# Substitutions in a minibinder against ketohydroxyglutarate aldolase

The target was ketohydroxyglutarate aldolase from Cyanophyceae.

Target sequence: MAKVNLTVSVADSHLDRILDVAEGLRAAGLQVQQIMDAIGVIIGTCEAEQVGALSQVAGVAHIEKAQGFQLQPPDSPIQ

Starting binder sequence: SNGERRKIIVDLKELREASPILYRKSRKFLDRLKKELIKKGIIRGEEAELGPNYFWVTVSEDDFERVLNTLIRALGYIAAVTIRVQ

In silico complex, binder last:
């Protein structure tokens, strides 16, 4: 029951279909937290056992464990 | 207008150390943004620089909010990225 936080890079060939890649990842067990379409990255969590299946989803280039990654809300303009 | 220009600085140093994937994808985005801004005539080539640990751009007051918001939408969720304005 161990959850892992993942950063998933989307292959250049699928950047224009990043929502389709996200749906494939959800079907393979990823809880999608953020889709960063401008940079081609999907952030999420899954059970540790499911990571192998995620790497085989069409449009996935690389996956890394998100040890140092933190999301922050960009809700205010910078002065 | 060609009056005042504002500078936006994106600090990538912490991101480079924390996440190779986010770092590389952020740099690819910043390279594309620089090229697009030049193509649209919003900046000249010497008005932006993408280095290993940073990106900066200077833009006219008329374009400042749009360019800043583009950077925030793309990179603002990443805690290891700092966006500063001058």
């Amino acid at each position: 029951m161990a959850k892992v936080n993942l950063t998933v890079s989307v292959a250049d060939s699928h950047l224009d279909r990043i929502l389709d890649v996200a749906e494939g990842l959800r079907a393979a067990g990823l809880q999608v937290q953020q889709i960063m379409d401008a940079i081609g990255v999907i952030i999420g969590t899954c059970e540790a056992e499911q990571v192998g299946a995620l790497s085989q989803v069409a449009g996935v280039a690389h996956i890394e464990k998100a040890q140092g990654f933190q999301l922050q809300p960009p809700d205010s303009p910078i002065q | 207008s060609n009056g005042e220009r504002r500078k936006i600085i994106v600090d990538l140093k912490e991101l480079r150390e924390a996440s190779p994937i986010l770092y590389r994808k952020s740099r690819k985005f910043l390279d594309r943004l620089k090229k697009e801004l030049i193509k649209k005539g919003i900046i000249r080539g010497e008005e932006a620089e993408l280095g290993p640990n940073y990106f900066w751009v200077t833009v006219s007051e008329d374009d400042f909010e749009r360019v800043l918001n583009t950077l925030i939408r793309a990179l603002g969720y990443i805690a290891a990225v700092t966006i500063r304005v001058q």

Binding was never measured; all structures and effects described here are computational predictions.

## Step 1: Ile21 to histidine, Tyr77 to lysine

Histidine in place of the binder's Ile21, together with lysine in place of Tyr77, was predicted to destabilize the complex. Ile21 had covered the target's Thr7, Ser9, His62, Ile63 and Glu64, whereas histidine reached only His62 and Glu64. Lys77 kept the tyrosine's contacts, although neighbouring Gly76 lost its hydrogen bond to target Gln72. Poorer coverage by the polar ring was a plausible cause, but neither substitution was tested alone. The starting design remained the baseline.

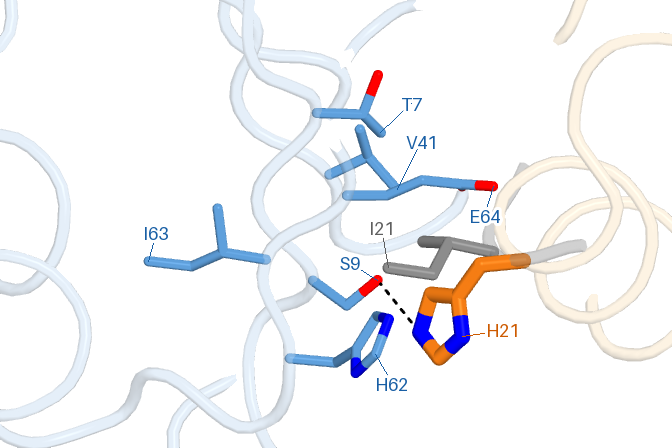
Histidine (orange) in place of Ile21 (gray), with target residues in blue, including Thr7, Ser9, His62 and Glu64. Only one of the repeated predictions is pictured each time, with dashes for its possible hydrogen bonds; only those that persist from model to model count as bonds in the text.

## Step 2: Lys25 to arginine

Arginine in place of Lys25 was predicted to stabilize the complex and entered the baseline. Lysine had hydrogen-bonded to the backbone of target Val10. Arginine also engaged the backbones of Ile39 and Gly40, probably because its broad guanidinium group can donate to several carbonyls at once. Elsewhere, binder Ile83 gained backbone bonds to target Pro77 and Gln79, while packing against target Phe69 was lost.

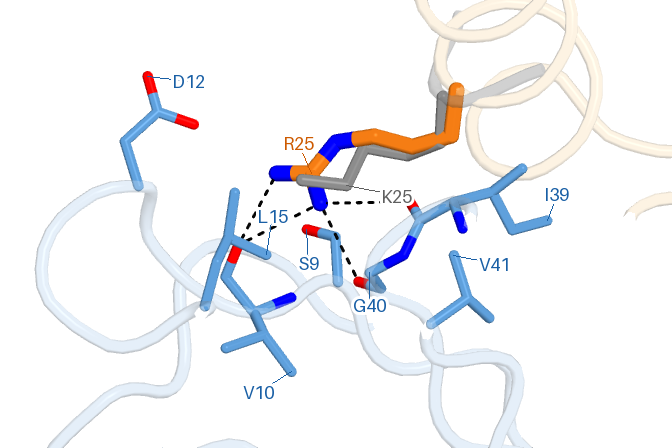
Arginine in place of Lys25, near target Val10, Ile39, Gly40 and Val41.

## Step 3: Arg84 to lysine

Lysine in place of Arg84 left predicted stability about the same and was not kept. Arginine had only grazed target Gln79, and lysine found no lasting partner, so little was at stake.

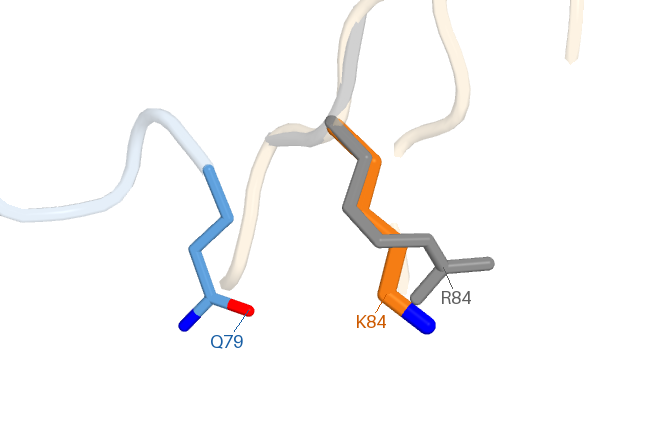
Lysine in place of Arg84, with target Gln79.

## Step 4: Glu14 to lysine

With lysine in place of Glu14, the design was expected to be a stronger binder and became the baseline. Glutamate had made no steady contact, and lysine merely brushed target Phe69, but the binder shifted. Its Leu15 and Ala18 settled against Phe69, and its Leu22 against target Met36, while binder Ile72 and Gly76 lost contacts. The benefit of the charge reversal thus seemed indirect, perhaps arising from the new hydrophobic packing.

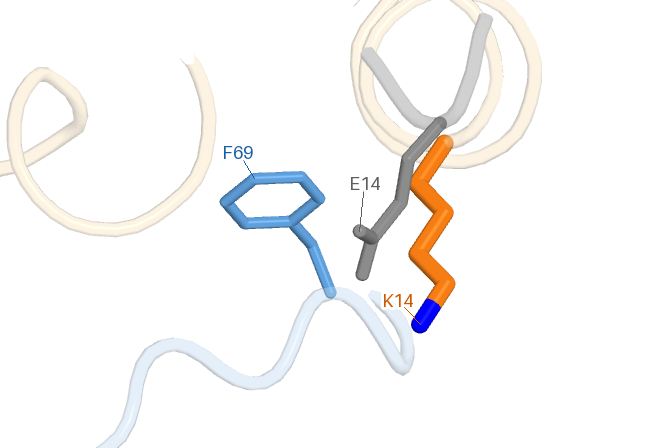
Lysine in place of Glu14, with target Phe69.

## Step 5: Arg5 to glutamate

Glutamate in place of Arg5 was predicted neither to stabilize nor to destabilize the complex, and the baseline stood. Neither residue engaged the target, which presumably explained the tolerance for either charge.

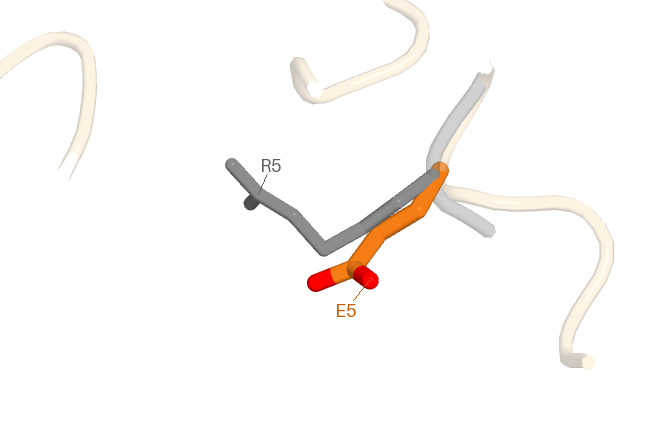
Glutamate in place of Arg5, with the old binder overlaid on the new pose and no target residue near enough to draw.

## Step 6: Leu22 to methionine

Methionine in place of Leu22 was expected to give a weaker binder and was dropped. Both side chains lay against target Met36 and Val41, but methionine exchanged Thr7 for Ile43, and binder Ile78 parted from target Phe69. Branched leucine may have fitted this strand surface better than a longer, more flexible chain.

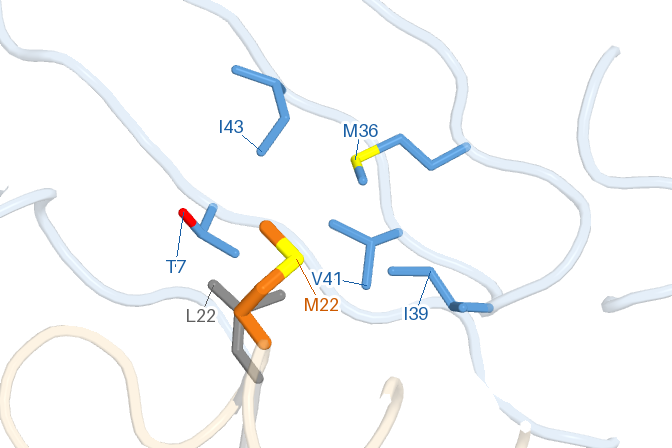
Methionine in place of Leu22, among target Thr7, Met36, Val41 and Ile43.

## Step 7: Ser26 to leucine

Leucine in place of Ser26 was predicted to destabilize the complex greatly, so serine stayed. Each made only glancing contact with target Ile39, but binder Leu22 lost its packing against target Thr7, as position 22 had in step 6. The added bulk may have disturbed the seating of the helix, though the contacts did not explain so large an effect.

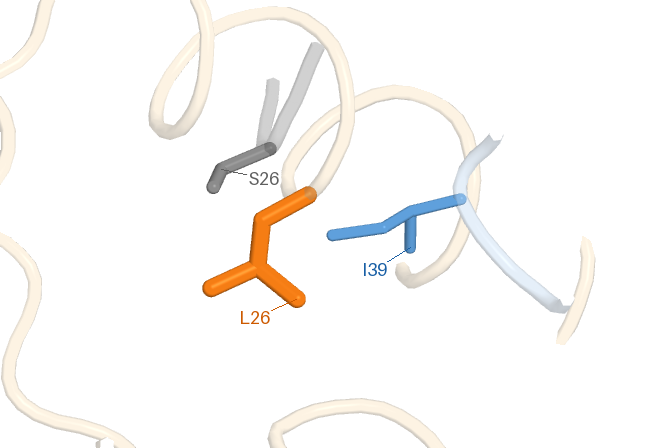
Leucine in place of Ser26, beside target Ile39.

## Step 8: Lys14 to arginine

The design with arginine in place of Lys14 was expected to be a weaker binder and was set aside. Arginine had no steady contact, and the pose shifted, reversing the exchanges of step 4. Binder Leu15 and Ala18 left target Phe69, and binder Leu22 left target Met36. Positive charge alone was apparently insufficient at this position.

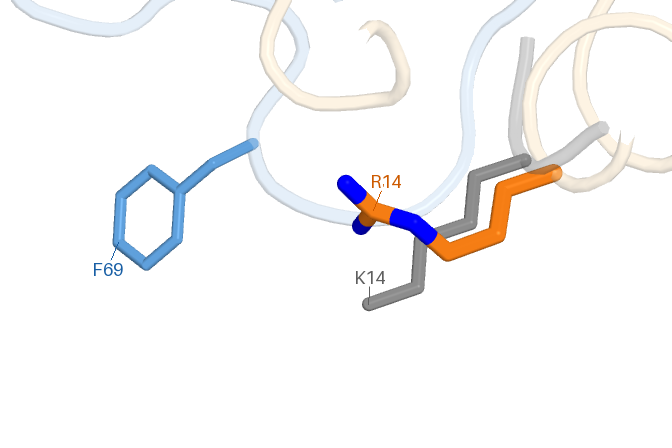
Arginine in place of Lys14, with target Phe69.

## Step 9: Val81 to aspartate

Predicted stability was essentially unchanged with aspartate in place of Val81, and valine was retained. This loop residue moved from target Leu71 to Phe69, while binder Tyr77 gained packing against target Pro74. The gains and losses may have balanced.

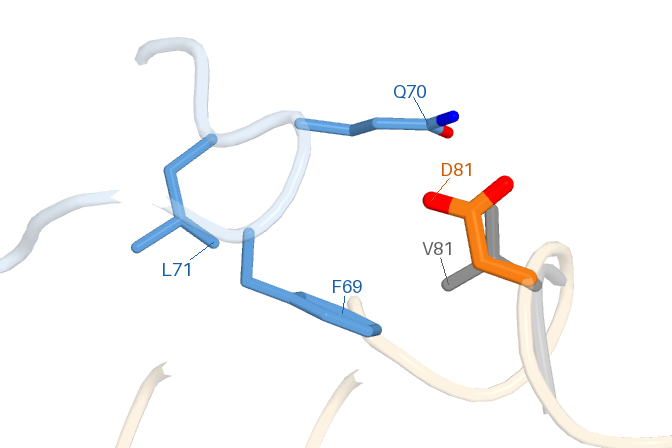
Aspartate in place of Val81, near target Phe69, Gln70 and Leu71.

## Step 10: Leu15 to isoleucine

Isoleucine in place of Leu15 was predicted to destabilize the complex and was not adopted. Leucine had rested against target Phe69, which its isomer scarcely reached. Binder Leu22 lost target Met36, and binder Tyr77 moved from target Gln34 and Ile43 to Gln72 and Pro74. Branching closer to the backbone probably made it harder to meet the aromatic ring.

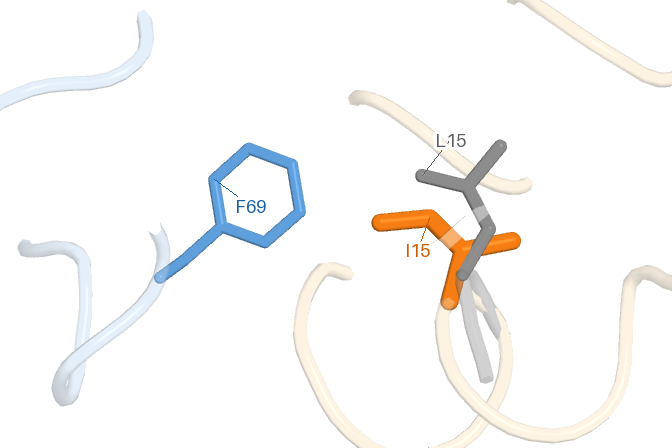
Isoleucine in place of Leu15, beside target Phe69.

## Step 11: Phe29 to tyrosine

With tyrosine in place of Phe29, the design was expected to bind about as well, leaving the baseline unaltered. Either ring covered target Ala38 and Ile39, and the added hydroxyl gained no hydrogen bond to the target.

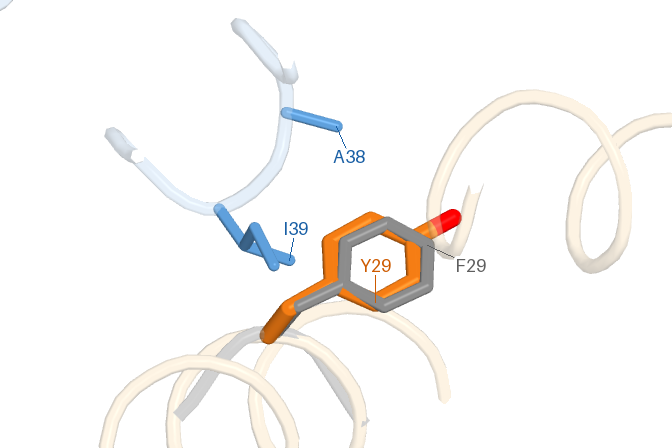
Tyrosine in place of Phe29, by target Ala38 and Ile39, with the old binder overlaid on the new pose.

## Step 12: Pro20 to lysine, Tyr77 to arginine

Lysine in place of Pro20 and arginine in place of Tyr77 were together predicted to stabilize the complex, and both joined the baseline. Proline had hardly met target Glu64, whereas Lys20 hydrogen-bonded to it through the backbone, plausibly using the amide hydrogen that proline lacks. Binder Ile21 lost its own such bond.

Tyr77 had lain against target Met36 and Ile43. In a shifted pose, Arg77 hydrogen-bonded to target Gln34 and the Gln72 backbone and leaned on Pro74. Binder Gly76 and Ile78 also bonded to Gln72, while binder Leu15 and Ala18 released target Phe69. The polar network may have outweighed the lost packing, but the credit could not be divided between the substitutions.

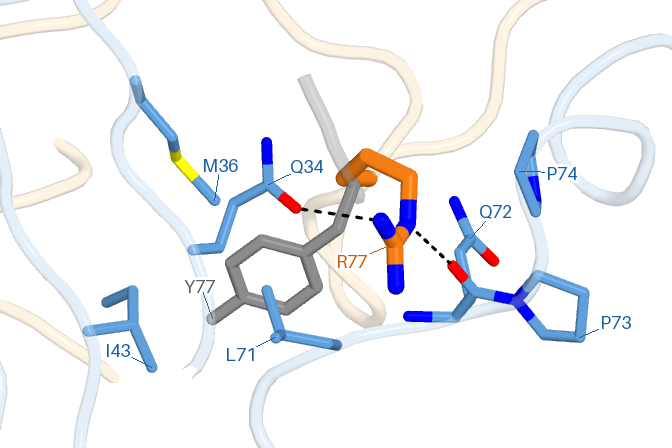
Arginine in place of Tyr77, among target Gln34, Met36, Ile43, Gln72 and Pro74.

## Step 13: Ile83 to valine

Valine in place of Ile83 made no appreciable difference to predicted stability and was not carried forward. Isoleucine had formed backbone bonds with target Pro77 and Gln79, whereas valine only skimmed the target's tail. That pairing therefore seemed to contribute little, suggesting that the gain in step 2 came mainly from Arg25's own bonds.

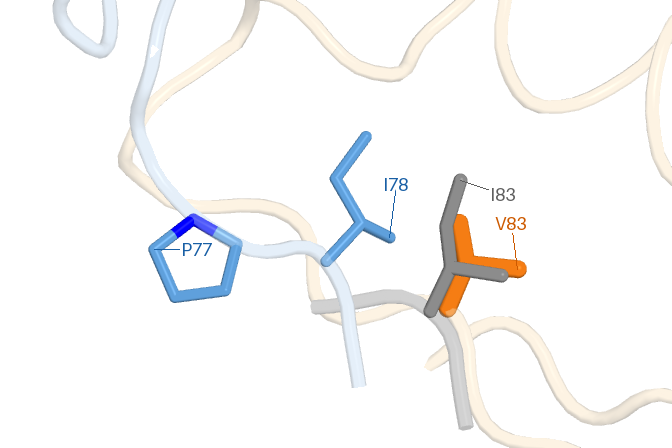
Valine in place of Ile83, near target Pro77 and Ile78.

## Step 14: Leu75 to glutamine, Thr82 to phenylalanine

Glutamine in place of Leu75, combined with phenylalanine in place of Thr82, was expected to make a much weaker binder, and both were discarded. Position 75 traded a marginal contact with target Ile39 for equally faint ones with Gln34 and Met36, and position 82 moved from target Gln79 to Phe69. As the pose shifted, binder Gly76 and Arg77 lost backbone bonds to target Gln72, and Arg77 lost its bond to target Gln34. Either the new polarity or the bulky ring could have displaced the intervening loop.

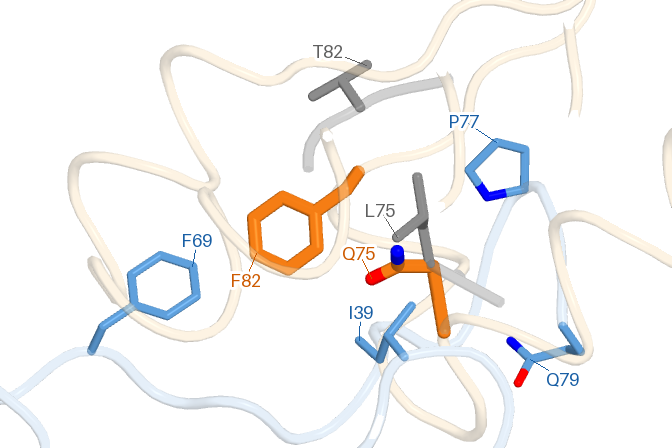
Phenylalanine in place of Thr82 and glutamine in place of Leu75, with target Ile39, Phe69, Pro77 and Gln79.

## Step 15: Arg25 to histidine, Ala79 to glutamate

Histidine in place of Arg25 and glutamate in place of Ala79 were predicted to destabilize the complex, so the baseline held. Histidine bonded to target Ser9 and the Ile39 backbone but no longer to Val10 or Gly40. Glu79 preserved the backbone pairing with target Gln70 but lost packing against Leu71, and binder Val81 and Ile83 also lost hydrogen bonds. Histidine's shorter reach offered an explanation consistent with step 2, although glutamate may have contributed.

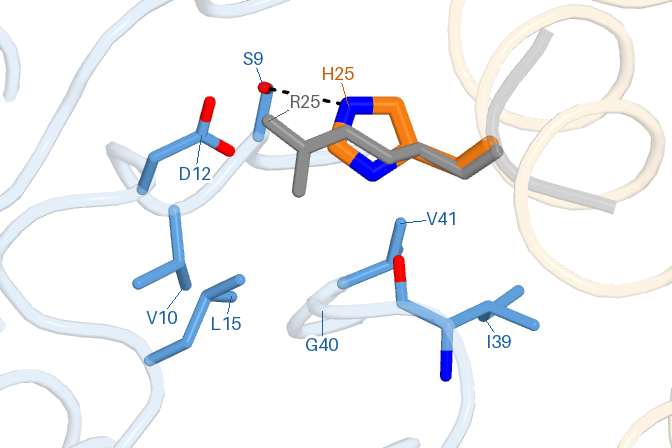
Histidine in place of Arg25, near target Ser9, Val10, Ile39 and Gly40.

## Step 16: Arg77 to lysine

Lysine in place of Arg77 was expected to yield a binder of similar strength, and arginine remained. Lysine kept the hydrogen bond to target Gln34 and the backbone pairing with target Gln72, although other bonds to Gln72 disappeared. Those extra bonds appeared dispensable. The tolerance of lysine also pointed toward His21 as the liability in step 1, albeit in a different background.

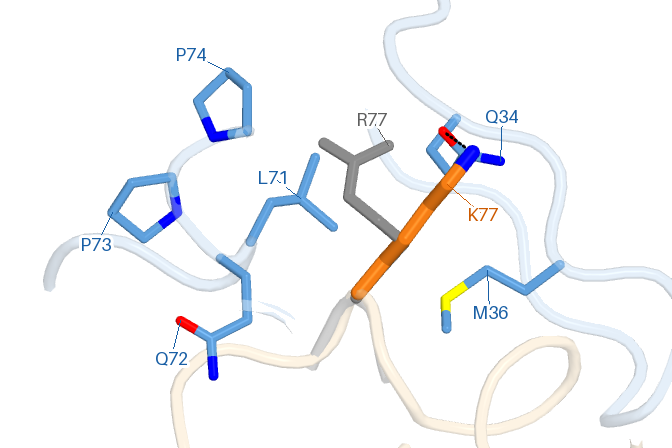
Lysine in place of Arg77, near target Gln34, Gln72 and Pro74.

## The resulting design

The best design was that of step 12, carrying Lys14, Lys20, Arg25 and Arg77. It was expected to be a far stronger binder than the starting design, and its interface was modelled with confidence.

Final binder sequence: SNGERRKIIVDLKKLREASKILYRRSRKFLDRLKKELIKKGIIRGEEAELGPNYFWVTVSEDDFERVLNTLIRALGRIAAVTIRVQ

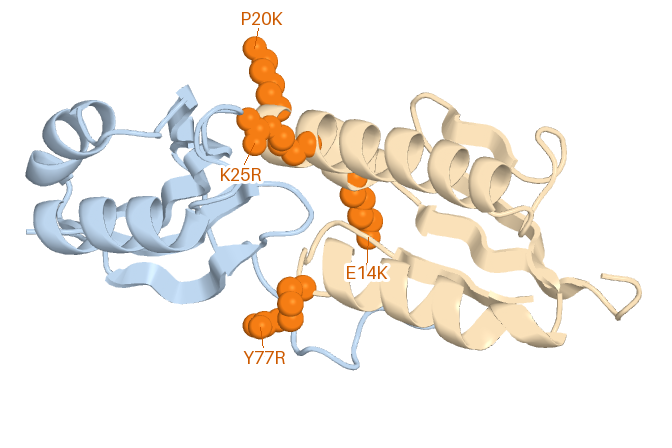
The final complex, with the target pale blue, the binder pale orange and side chains that differ from the start as orange spheres.

## What the target wants from a binder

The predictions favored a binder helix with branched hydrophobic residues facing the target's strands: Ile21 across Thr7, Ser9 and His62 to Glu64, and Leu22 against Thr7 and Val41. Binder position 25 did best with arginine, a long hydrogen-bond donor reaching the target backbone at Val10, Ile39 and Gly40. Either phenylalanine or tyrosine served at 29, over target Ala38 and Ile39.

They also favored a binder loop whose backbone at 77 and 79 paired with target Gln72 and Gln70, with arginine or lysine at 77 reaching target Gln34. Lysine was preferred at binder position 14, apparently through its influence on the pose, while Lys20 was assessed only alongside Arg77. Binder positions 5, 81, 83 and 84 tolerated the substitutions tried.

The predictions weighed most heavily against leucine at 26 and against glutamine at 75 combined with phenylalanine at 82. They also disfavored the pairs that placed histidine at 21 or 25. Even the conservative choices of arginine at 14, isoleucine at 15 and methionine at 22 were predicted to destabilize the complex, suggesting that side-chain shape mattered there beyond charge or hydrophobicity.